# Reshaping a minibinder for a HEAT repeat protein

The surface this binder covers is mostly helical, with an exposed tryptophan on one side, tyrosines on the other, and a nonpolar patch between them, bordered by charged residues. It belongs to a HEAT repeat-containing protein from an unclassified Mucilaginibacter.

Target sequence, possibly a single domain: MEIAQLINQIIPPSDWEHREGFMNMHIIDQLSYSKRQLVESLLMEKLIEKKSADTLIVETLAYMKSTKSLPVLNNLLITSPDNFVKLIIATSIFKISLDYAMVDIAIDLFLTFNDKYQKIPAFVYLKSFNDNKTDAFIKKYINDPDYLISYKAKRHLGLN

Starting binder, 63 residues in three helices: MDKKEFKKKLKELEKEFKDPSEEIEKLKKLMEEYKDFLTEKGLYNHDEGAERTLRVIRILIYD

Here is the predicted structure of the unmutated complex.
Amino acid sequence: MEIAQLINQIIPPSDWEHREGFMNMHIIDQLSYSKRQLVESLLMEKLIEKKSADTLIVETLAYMKSTKSLPVLNNLLITSPDNFVKLIIATSIFKISLDYAMVDIAIDLFLTFNDKYQKIPAFVYLKSFNDNKTDAFIKKYINDPDYLISYKAKRHLGLN
Amino acid sequence: MDKKEFKKKLKELEKEFKDPSEEIEKLKKLMEEYKDFLTEKGLYNHDEGAERTLRVIRILIYD
């Protein structure tokens, strides 16, 4: 695959319409070592360039297990003004490095969400740790008086 | 409707439903109205704000 084609298929687009359903994992899985290193460097360059954390780039680097990106990701975790973006960054750092401090950080971030429409999507990221502490935390919501919260908490834990 | 009004309508939905299926159908409709607004206003290149809002709603509906 040509380098130009790699760039077009792996780098997440900047417009919301083409970001919806964007998938690059199948292309990443087929990369040679040298092309994987090139893609990793390009993704990091894109991530640094904008100052804001592009969450699709963050998640792509996590899928690639990019240990090189950890200093950039840790900096973005501190500097991002959006706690949902921070949650995505924290889960991505954990996927790369198994840094268990990220479990407590993710729970603390979840506790800042007062809106069920932020809480419910956040269950996806808490569940992605595959950790007893985050599972126990989600269990607190299985009897929530709000039907959608309790329903989604149960689904993520496999209880319905 | 703009992003601020969209979030206000989400909060209104938050208060009203006992039936998850009915709530999810209303969320789908609201998401499509917001997408229509973004398209009508030519707001295609969204930073983390608008794209993140749509992503959050998609997770809520489908996951």

Nothing here is measured in a lab: structures and outcomes alike are computer predictions. Each variant is built on the best design so far, the template, and compared with it. Mutated residues always belong to the binder, and the partners they touch to the target.

## Asp2Asn, Val56Gln

Q: Asp2 has no steady partner, while Val56 rests on target Phe84 and Pro121. What happens with asparagine in place of Asp2 and glutamine in place of Val56?

A: Computed binding goes down. Gln56 keeps both partners. Binder Leu43 loses a backbone hydrogen bond to target Trp16, but the contacts offer no clear cause.

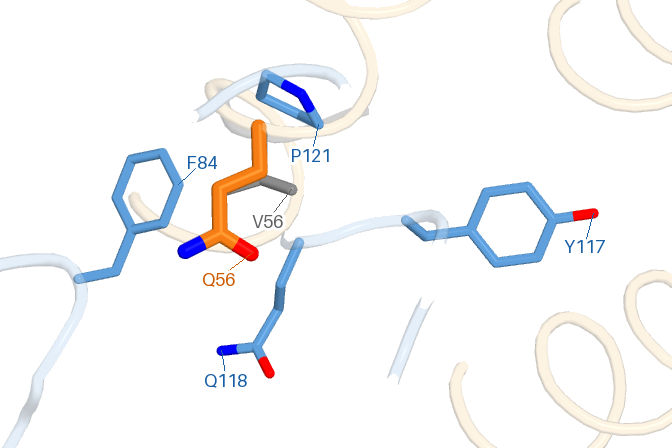
Glutamine in place of Val56 near target Phe84 and Pro121, with the old side chain gray, the new orange and target residues blue. Each close-up shows one of several predicted models, with close polar atoms joined by dashes; the text goes by what most predictions agree on, which may be fewer bonds.

## Glu14Val, Lys35Phe, His46Leu

Q: Glu14 hydrogen-bonds to target Lys116 and Tyr117, Lys35 meets Trp16 and Glu20, and His46 grazes Trp16. What about valine in place of Glu14, phenylalanine in place of Lys35 and leucine in place of His46?

A: The variant comes out far behind in the prediction, with no reliable placement. Losing polar partners on both flanks may be responsible.

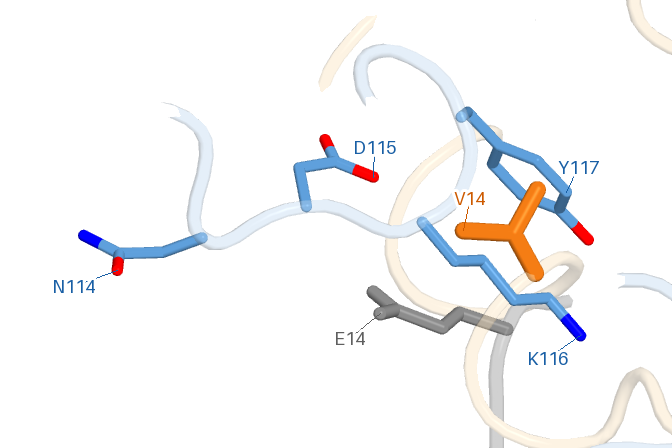
Valine in place of Glu14, overlaid on the template's pose near target Lys116 and Tyr117.

## Glu14His, Leu54Asp, Arg55Val

Q: Leu54 lies against target Trp16, and Arg55 bonds to Thr55, Glu59 and Tyr125. How do aspartate in place of Leu54, valine in place of Arg55 and histidine in place of Glu14, the Lys116 contact, fare?

A: Computed binding drops sharply, and the pose is uncertain. A carboxylate against tryptophan is one suspect among three.

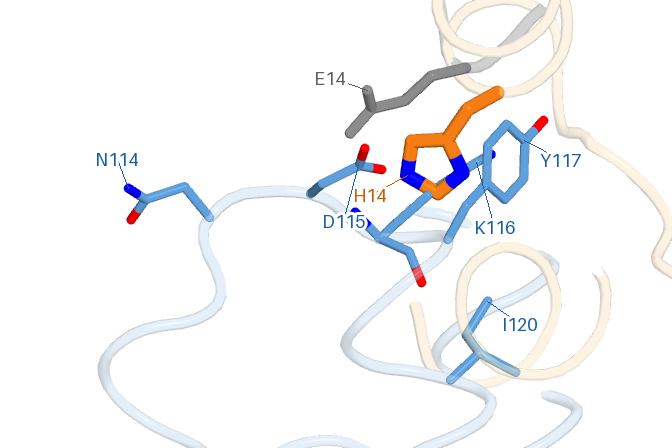
Histidine in place of Glu14, overlaid on the template's pose near target Asp115, Lys116 and Tyr117.

## Asn45Ser, Arg52Ile, Ile57Met

Q: Arg52, in the third helix, pairs with target Asp82 and touches Val85. Asn45 brushes Ser14, and Ile57 has no steady partner. What follows from serine in place of Asn45, isoleucine in place of Arg52 and methionine in place of Ile57?

A: This variant comes out ahead in the prediction and becomes the template. Ile52 packs against both Phe84 and Val85, while the other two mutations add no contacts. Covering that nonpolar patch plausibly outweighs an exposed salt bridge, though the mutation is not tested alone.

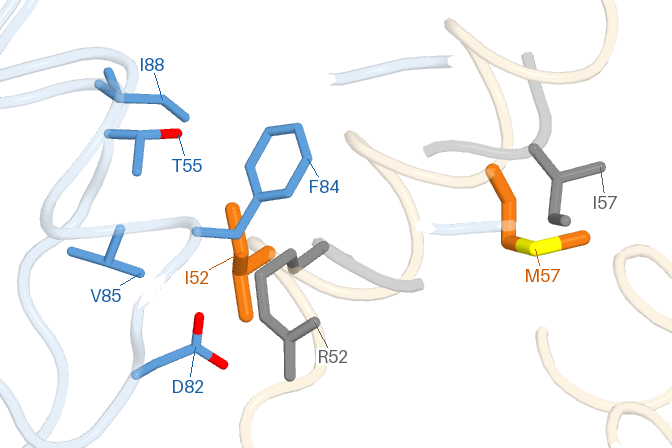
Isoleucine in place of Arg52 and methionine in place of Ile57, with target Asp82, Phe84 and Val85.

## Thr39Lys, Val56Gln

Q: Thr39 skims target Glu17, and Val56 sits on Phe84 and Pro121. What do lysine in place of Thr39 and glutamine in place of Val56 do?

A: Computed binding holds about level, so the template stays. Lys39 forms a salt bridge with Glu17, and Gln56 keeps valine's partners. Water competes for surface charges, which may limit the new pair's value.

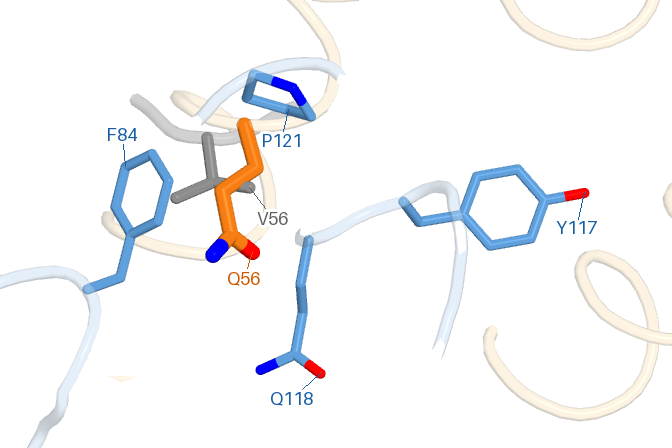
Glutamine in place of Val56 beside target Phe84 and Pro121.

## Arg55Gln, Tyr62Leu

Q: Arg55 bonds to target Glu59 and Tyr125, whereas Tyr62 has no regular partner. What about glutamine in place of Arg55 and leucine in place of Tyr62?

A: The variant falls far behind in the prediction, without a dependable pose. Glutamine may compensate poorly for arginine's bonds, or Tyr62 may support the binder's fold.

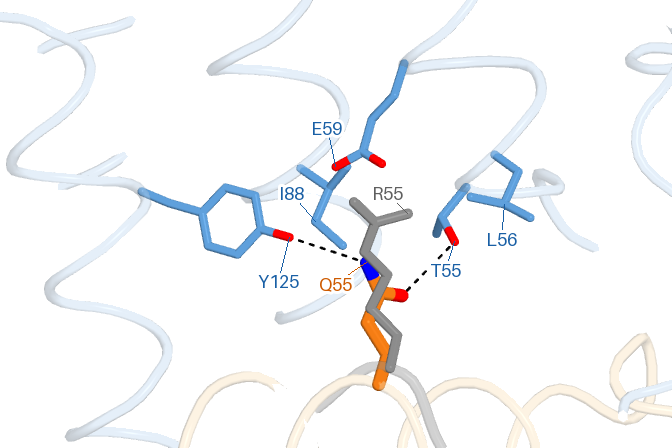
Glutamine in place of Arg55 near target Glu59 and Tyr125.

## Glu14Asp, Ser45Ile, Ile52His

Q: Glu14 touches target Asp115, Lys116 and Tyr117, Ser45 grazes Ser14, and Ile52 covers Phe84 and Val85. How do aspartate in place of Glu14, isoleucine in place of Ser45 and histidine in place of Ile52 compare?

A: Computed binding goes down steeply. Asp14 gains a salt bridge to Lys116 but sits near the like-charged Asp146. His52 loses Val85, so poorer nonpolar packing probably contributes.

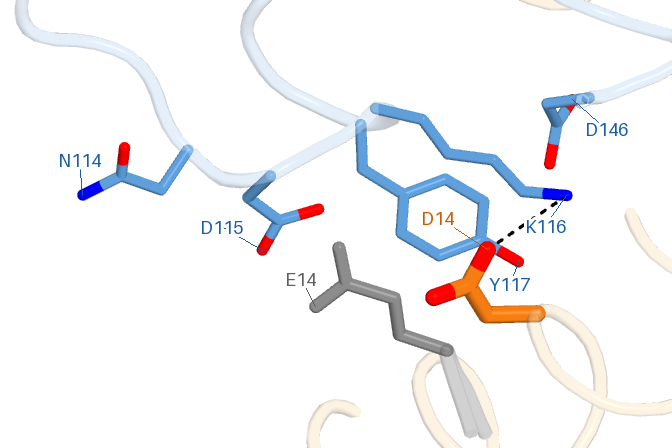
Aspartate in place of Glu14 among target Lys116, Tyr117 and Asp146.

## Arg58Ser, Asp63Pro

Q: Arg58 leans on target Trp16, and the terminal Asp63 makes a backbone hydrogen bond to Arg155. What happens with serine in place of Arg58 and proline in place of Asp63?

A: The prediction puts this variant far behind. Ser58 merely brushes Glu20, and Pro63 only grazes Lys152 and Arg155. Both lost contacts could matter.

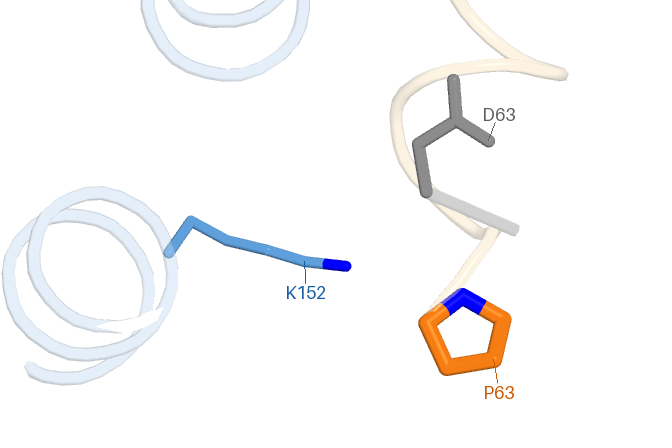
Proline in place of Asp63 near target Lys152, with the old binder overlaid on the new pose.

## Leu13Ile, Glu23Tyr, Lys35Phe, Arg55Tyr

Q: Leu13 touches target Tyr117, Glu23 pairs with Lys116, Lys35 lies on Trp16, and Arg55 pairs with Glu59. What about isoleucine in place of Leu13, phenylalanine in place of Lys35, and tyrosine in place of both Glu23 and Arg55?

A: Computed binding falls a long way, and no trustworthy pose emerges. Three rigid rings replace flexible charged chains, possibly crowding the interface.

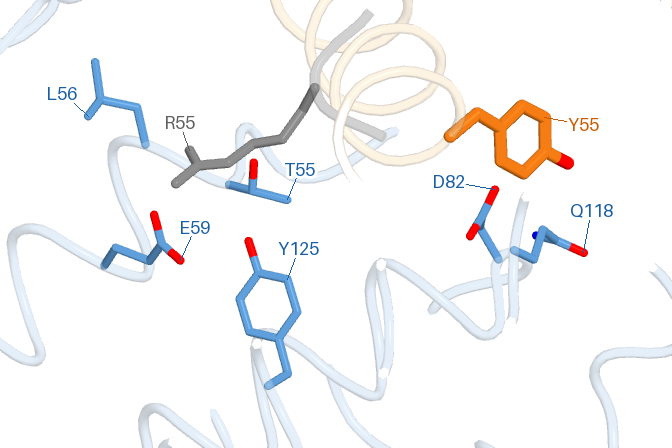
Tyrosine in place of Arg55, overlaid on the template's pose near target Glu59 and Tyr125.

## Lys15Asn, Ser21Lys, Arg55Leu, Val56Gln

Q: Lys15 and Ser21 lack steady partners, Arg55 bonds to target Glu59 and Tyr125, and Val56 touches Phe84 and Pro121. What comes of asparagine in place of Lys15, lysine in place of Ser21, leucine in place of Arg55 and glutamine in place of Val56?

A: Computed binding goes up, making this the template. Leu55 lightly touches Phe84, Ile88 and Tyr125, and Gln56 retains its partners. Asn15 and Lys21 make glancing contacts, while binder Lys18 and Pro20 gain packing on target Tyr147 and Tyr151. The benefit may be shared, but arginine's salt bridge is evidently dispensable here.

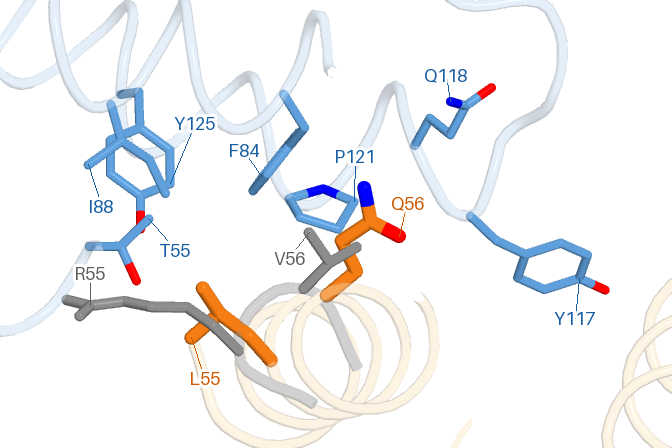
Leucine in place of Arg55 and glutamine in place of Val56, with target Phe84, Ile88, Pro121 and Tyr125.

## Asn15Glu, Glu23Phe, Leu55Ser, Leu60Tyr

Q: Asn15 grazes target Asp146, Glu23 pairs with Lys116, Leu55 brushes Ile88, and Leu60 nestles among Tyr117, Ile120 and Leu148. What about glutamate in place of Asn15, phenylalanine in place of Glu23, serine in place of Leu55 and tyrosine in place of Leu60?

A: It lands far behind in the prediction, with its position unresolved. Tyrosine may overfill leucine's site, and the salt bridge to Lys116 is no longer available to position 23.

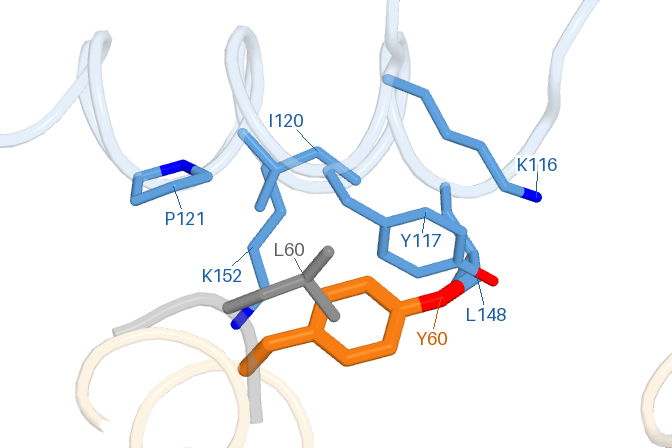
Tyrosine in place of Leu60 among target Tyr117, Ile120 and Leu148.

## Gln56Phe, Leu60His

Q: Gln56 lies on target Phe84 and Pro121, and Leu60, one turn along, on Tyr117 and Ile120. How do phenylalanine in place of Gln56 and histidine in place of Leu60 fare?

A: Computed binding plunges, leaving no reliable pose. Flat rings may fit these neighboring sites poorly, and histidine also brings polarity to a greasy spot.

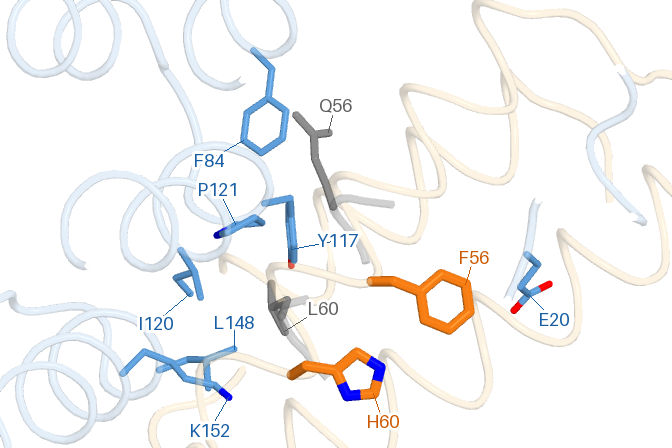
Phenylalanine in place of Gln56 and histidine in place of Leu60, overlaid on the template's pose near target Phe84 and Tyr117.

## Lys21Arg, Leu54Asp, Leu60Ala

Q: Lys21 skims target Tyr151, Leu54 covers Trp16, and Leu60 touches Ile120 and its neighbors. What happens with arginine in place of Lys21, aspartate in place of Leu54 and alanine in place of Leu60?

A: The variant trails badly in the prediction and cannot be placed with confidence. Removing both leucines probably strips away too much nonpolar contact.

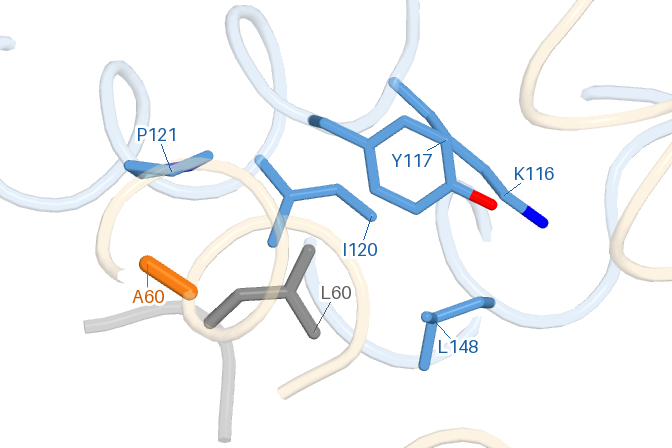
Alanine in place of Leu60, overlaid on the template's pose near target Tyr117, Ile120 and Leu148.

## Lys21Ser, Ile52Lys

Q: Lys21 just reaches target Tyr151, and Ile52 packs against Phe84 and Val85. What about serine in place of Lys21 and lysine in place of Ile52?

A: Computed binding goes down. Ser21 has no steady partner, and Lys52 only brushes Asp82 and Val85. With arginine and histidine, this suggests position 52 prefers a nonpolar side chain.

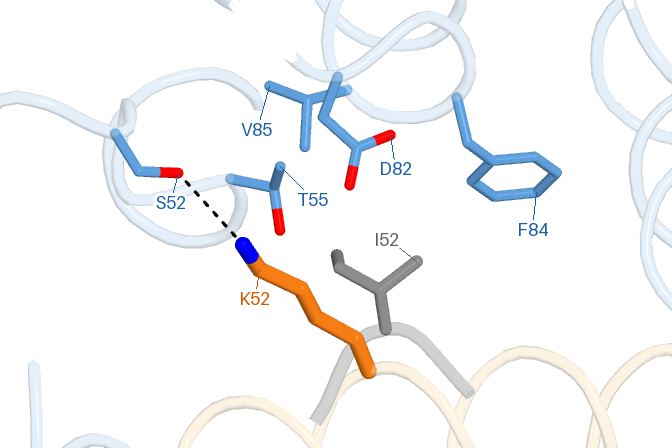
Lysine in place of Ile52 near target Asp82, Phe84 and Val85.

## Pro20Glu, Tyr44His, His46Ser, Gln56Tyr

Q: Pro20 touches target Tyr147, Leu148 and Tyr151, Tyr44 grazes Trp16, His46 meets Ser14, Arg19 and Lys50, and Gln56 rests on Phe84. What follows from glutamate in place of Pro20, histidine in place of Tyr44, serine in place of His46 and tyrosine in place of Gln56?

A: It comes out far behind in the prediction, with no settled placement. Losing proline's fit against the tyrosines could contribute, as could another ring at 56.

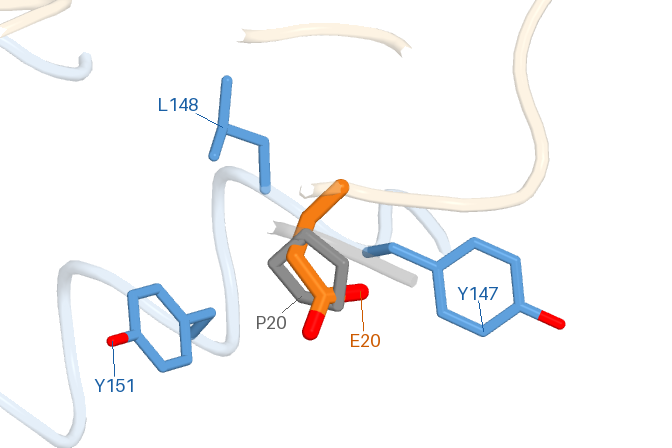
Glutamate in place of Pro20 beside target Tyr147, Leu148 and Tyr151.

## Phe37Tyr, Leu60Ile

Q: Phe37 has no steady partner. Leu60 contacts target Tyr117, Ile120 and Leu148, and its backbone bonds to Lys152. How do tyrosine in place of Phe37 and isoleucine in place of Leu60 compare?

A: Computed binding goes up, and the variant takes over as template. Ile60 trades Leu148 for Pro121 and keeps the other contacts, while Tyr37 stays off the interface. Isoleucine's earlier branch may suit the site better, though an indirect effect of Tyr37 remains possible.

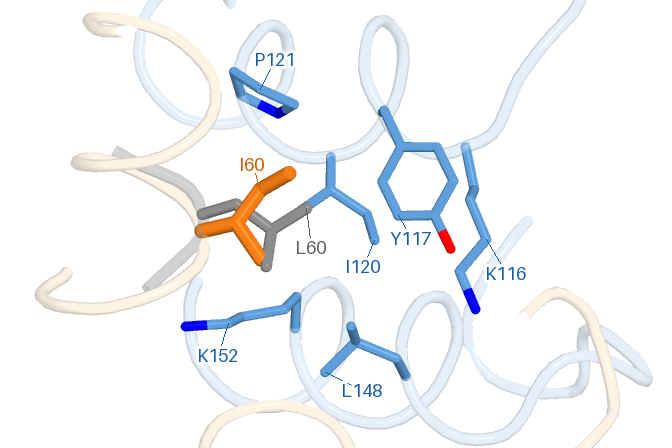
Isoleucine in place of Leu60 among target Tyr117, Ile120, Pro121 and Leu148.

## Gln56Val, Ile60Leu

Q: Gln56 touches target Phe84, Ile60 touches Tyr117 and Ile120, and both reach Pro121. What about valine in place of Gln56 and leucine in place of Ile60, the starting residues?

A: This pair comes out behind in the prediction. The packing partners remain, but position 60 loses its backbone bond to Lys152, and binder Pro20 leaves target Tyr151. The newer pair perhaps seats the binder better.

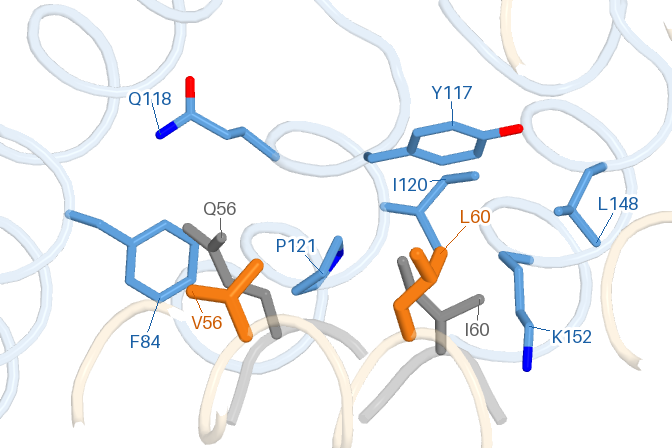
Valine in place of Gln56 and leucine in place of Ile60, with target Phe84, Pro121 and Lys152.

## Tyr44Arg, His46Phe, Ile59Gln

Q: Loop residues Tyr44 and His46 bond backbone to backbone with target Trp16 and Ser14, while Ile59 covers Pro121, Val124 and Tyr125. What happens with arginine in place of Tyr44, phenylalanine in place of His46 and glutamine in place of Ile59?

A: Computed binding drops heavily, and the pose becomes unreliable. The loop may change shape, and glutamine likely suits isoleucine's nonpolar patch poorly.

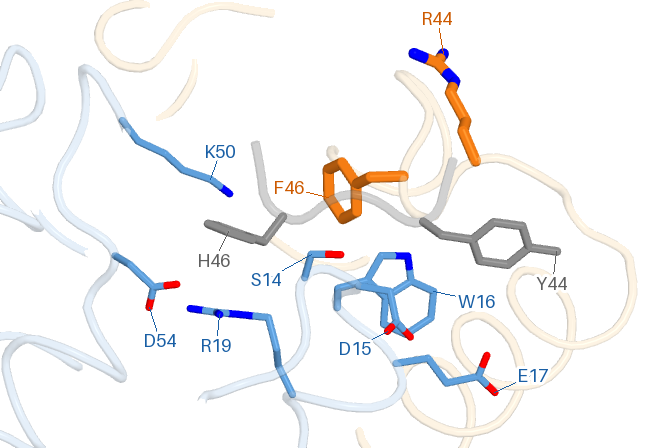
Arginine in place of Tyr44 and phenylalanine in place of His46, overlaid on the template's pose near target Ser14, Trp16 and Arg19.

## Glu14Asn, Ile59Phe

Q: Glu14 lies against target Lys116 and Tyr117, and Ile59 against Pro121, Val124 and Tyr125. How do asparagine in place of Glu14 and phenylalanine in place of Ile59 fare?

A: The prediction places this variant behind. Phe59 keeps all three partners, but Asn14 loses Lys116. Binder Lys18 and Pro20 also lose packing on target Tyr147 and Tyr151, suggesting a less snug fit.

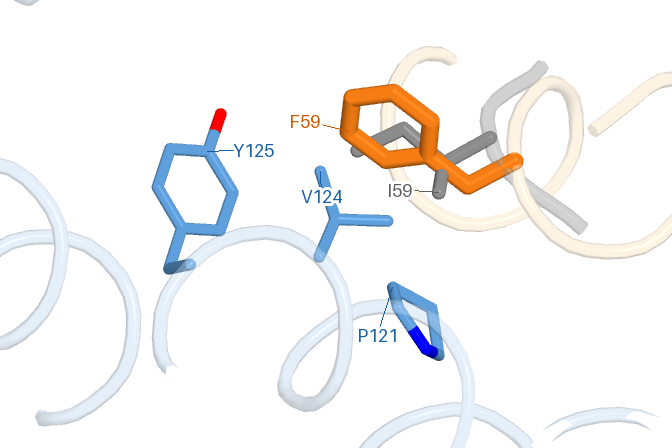
Phenylalanine in place of Ile59 against target Pro121, Val124 and Tyr125.

## What this target wants

The best design is the variant that introduces Tyr37 and Ile60. It also carries Asn15, Lys21, Ser45, Ile52, Leu55, Gln56 and Met57, and comes out far ahead of the start in the prediction, with a confidently modelled interface.

Final sequence: MDKKEFKKKLKELENEFKDPKEEIEKLKKLMEEYKDYLTEKGLYSHDEGAEITLLQMRIIIYD

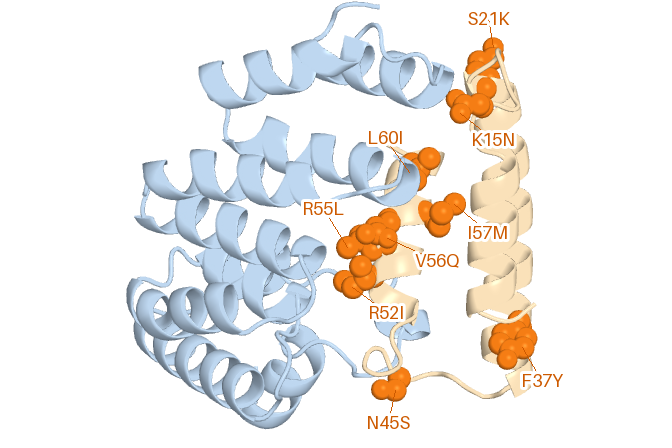
The final complex, with the target pale blue, the binder pale orange and side chains that differ from the start as orange spheres.

The predictions favor branched nonpolar side chains along the binder's third helix: Ile52 on target Phe84 and Val85, Leu54 on Trp16, Ile59 on Pro121, Val124 and Tyr125, and Ile60 on Tyr117, Ile120 and Pro121. Glutamine fits at binder position 56, although its benefit depends on the accompanying mutations.

Around this core, they favor keeping binder Glu14 and Glu23 beside target Lys116, Pro20 against Tyr147 and Tyr151, Lys35 and Arg58 near Glu20, and the backbone bonds from binder Tyr44 and His46 to target Trp16 and Ser14.

They disfavor polar residues at binder positions 52 and 54, rings at 56, 59 and 60, and alanine at 60, though each comes only in combination with other mutations. In these models, a close nonpolar fit appears to be worth more than an extra surface salt bridge.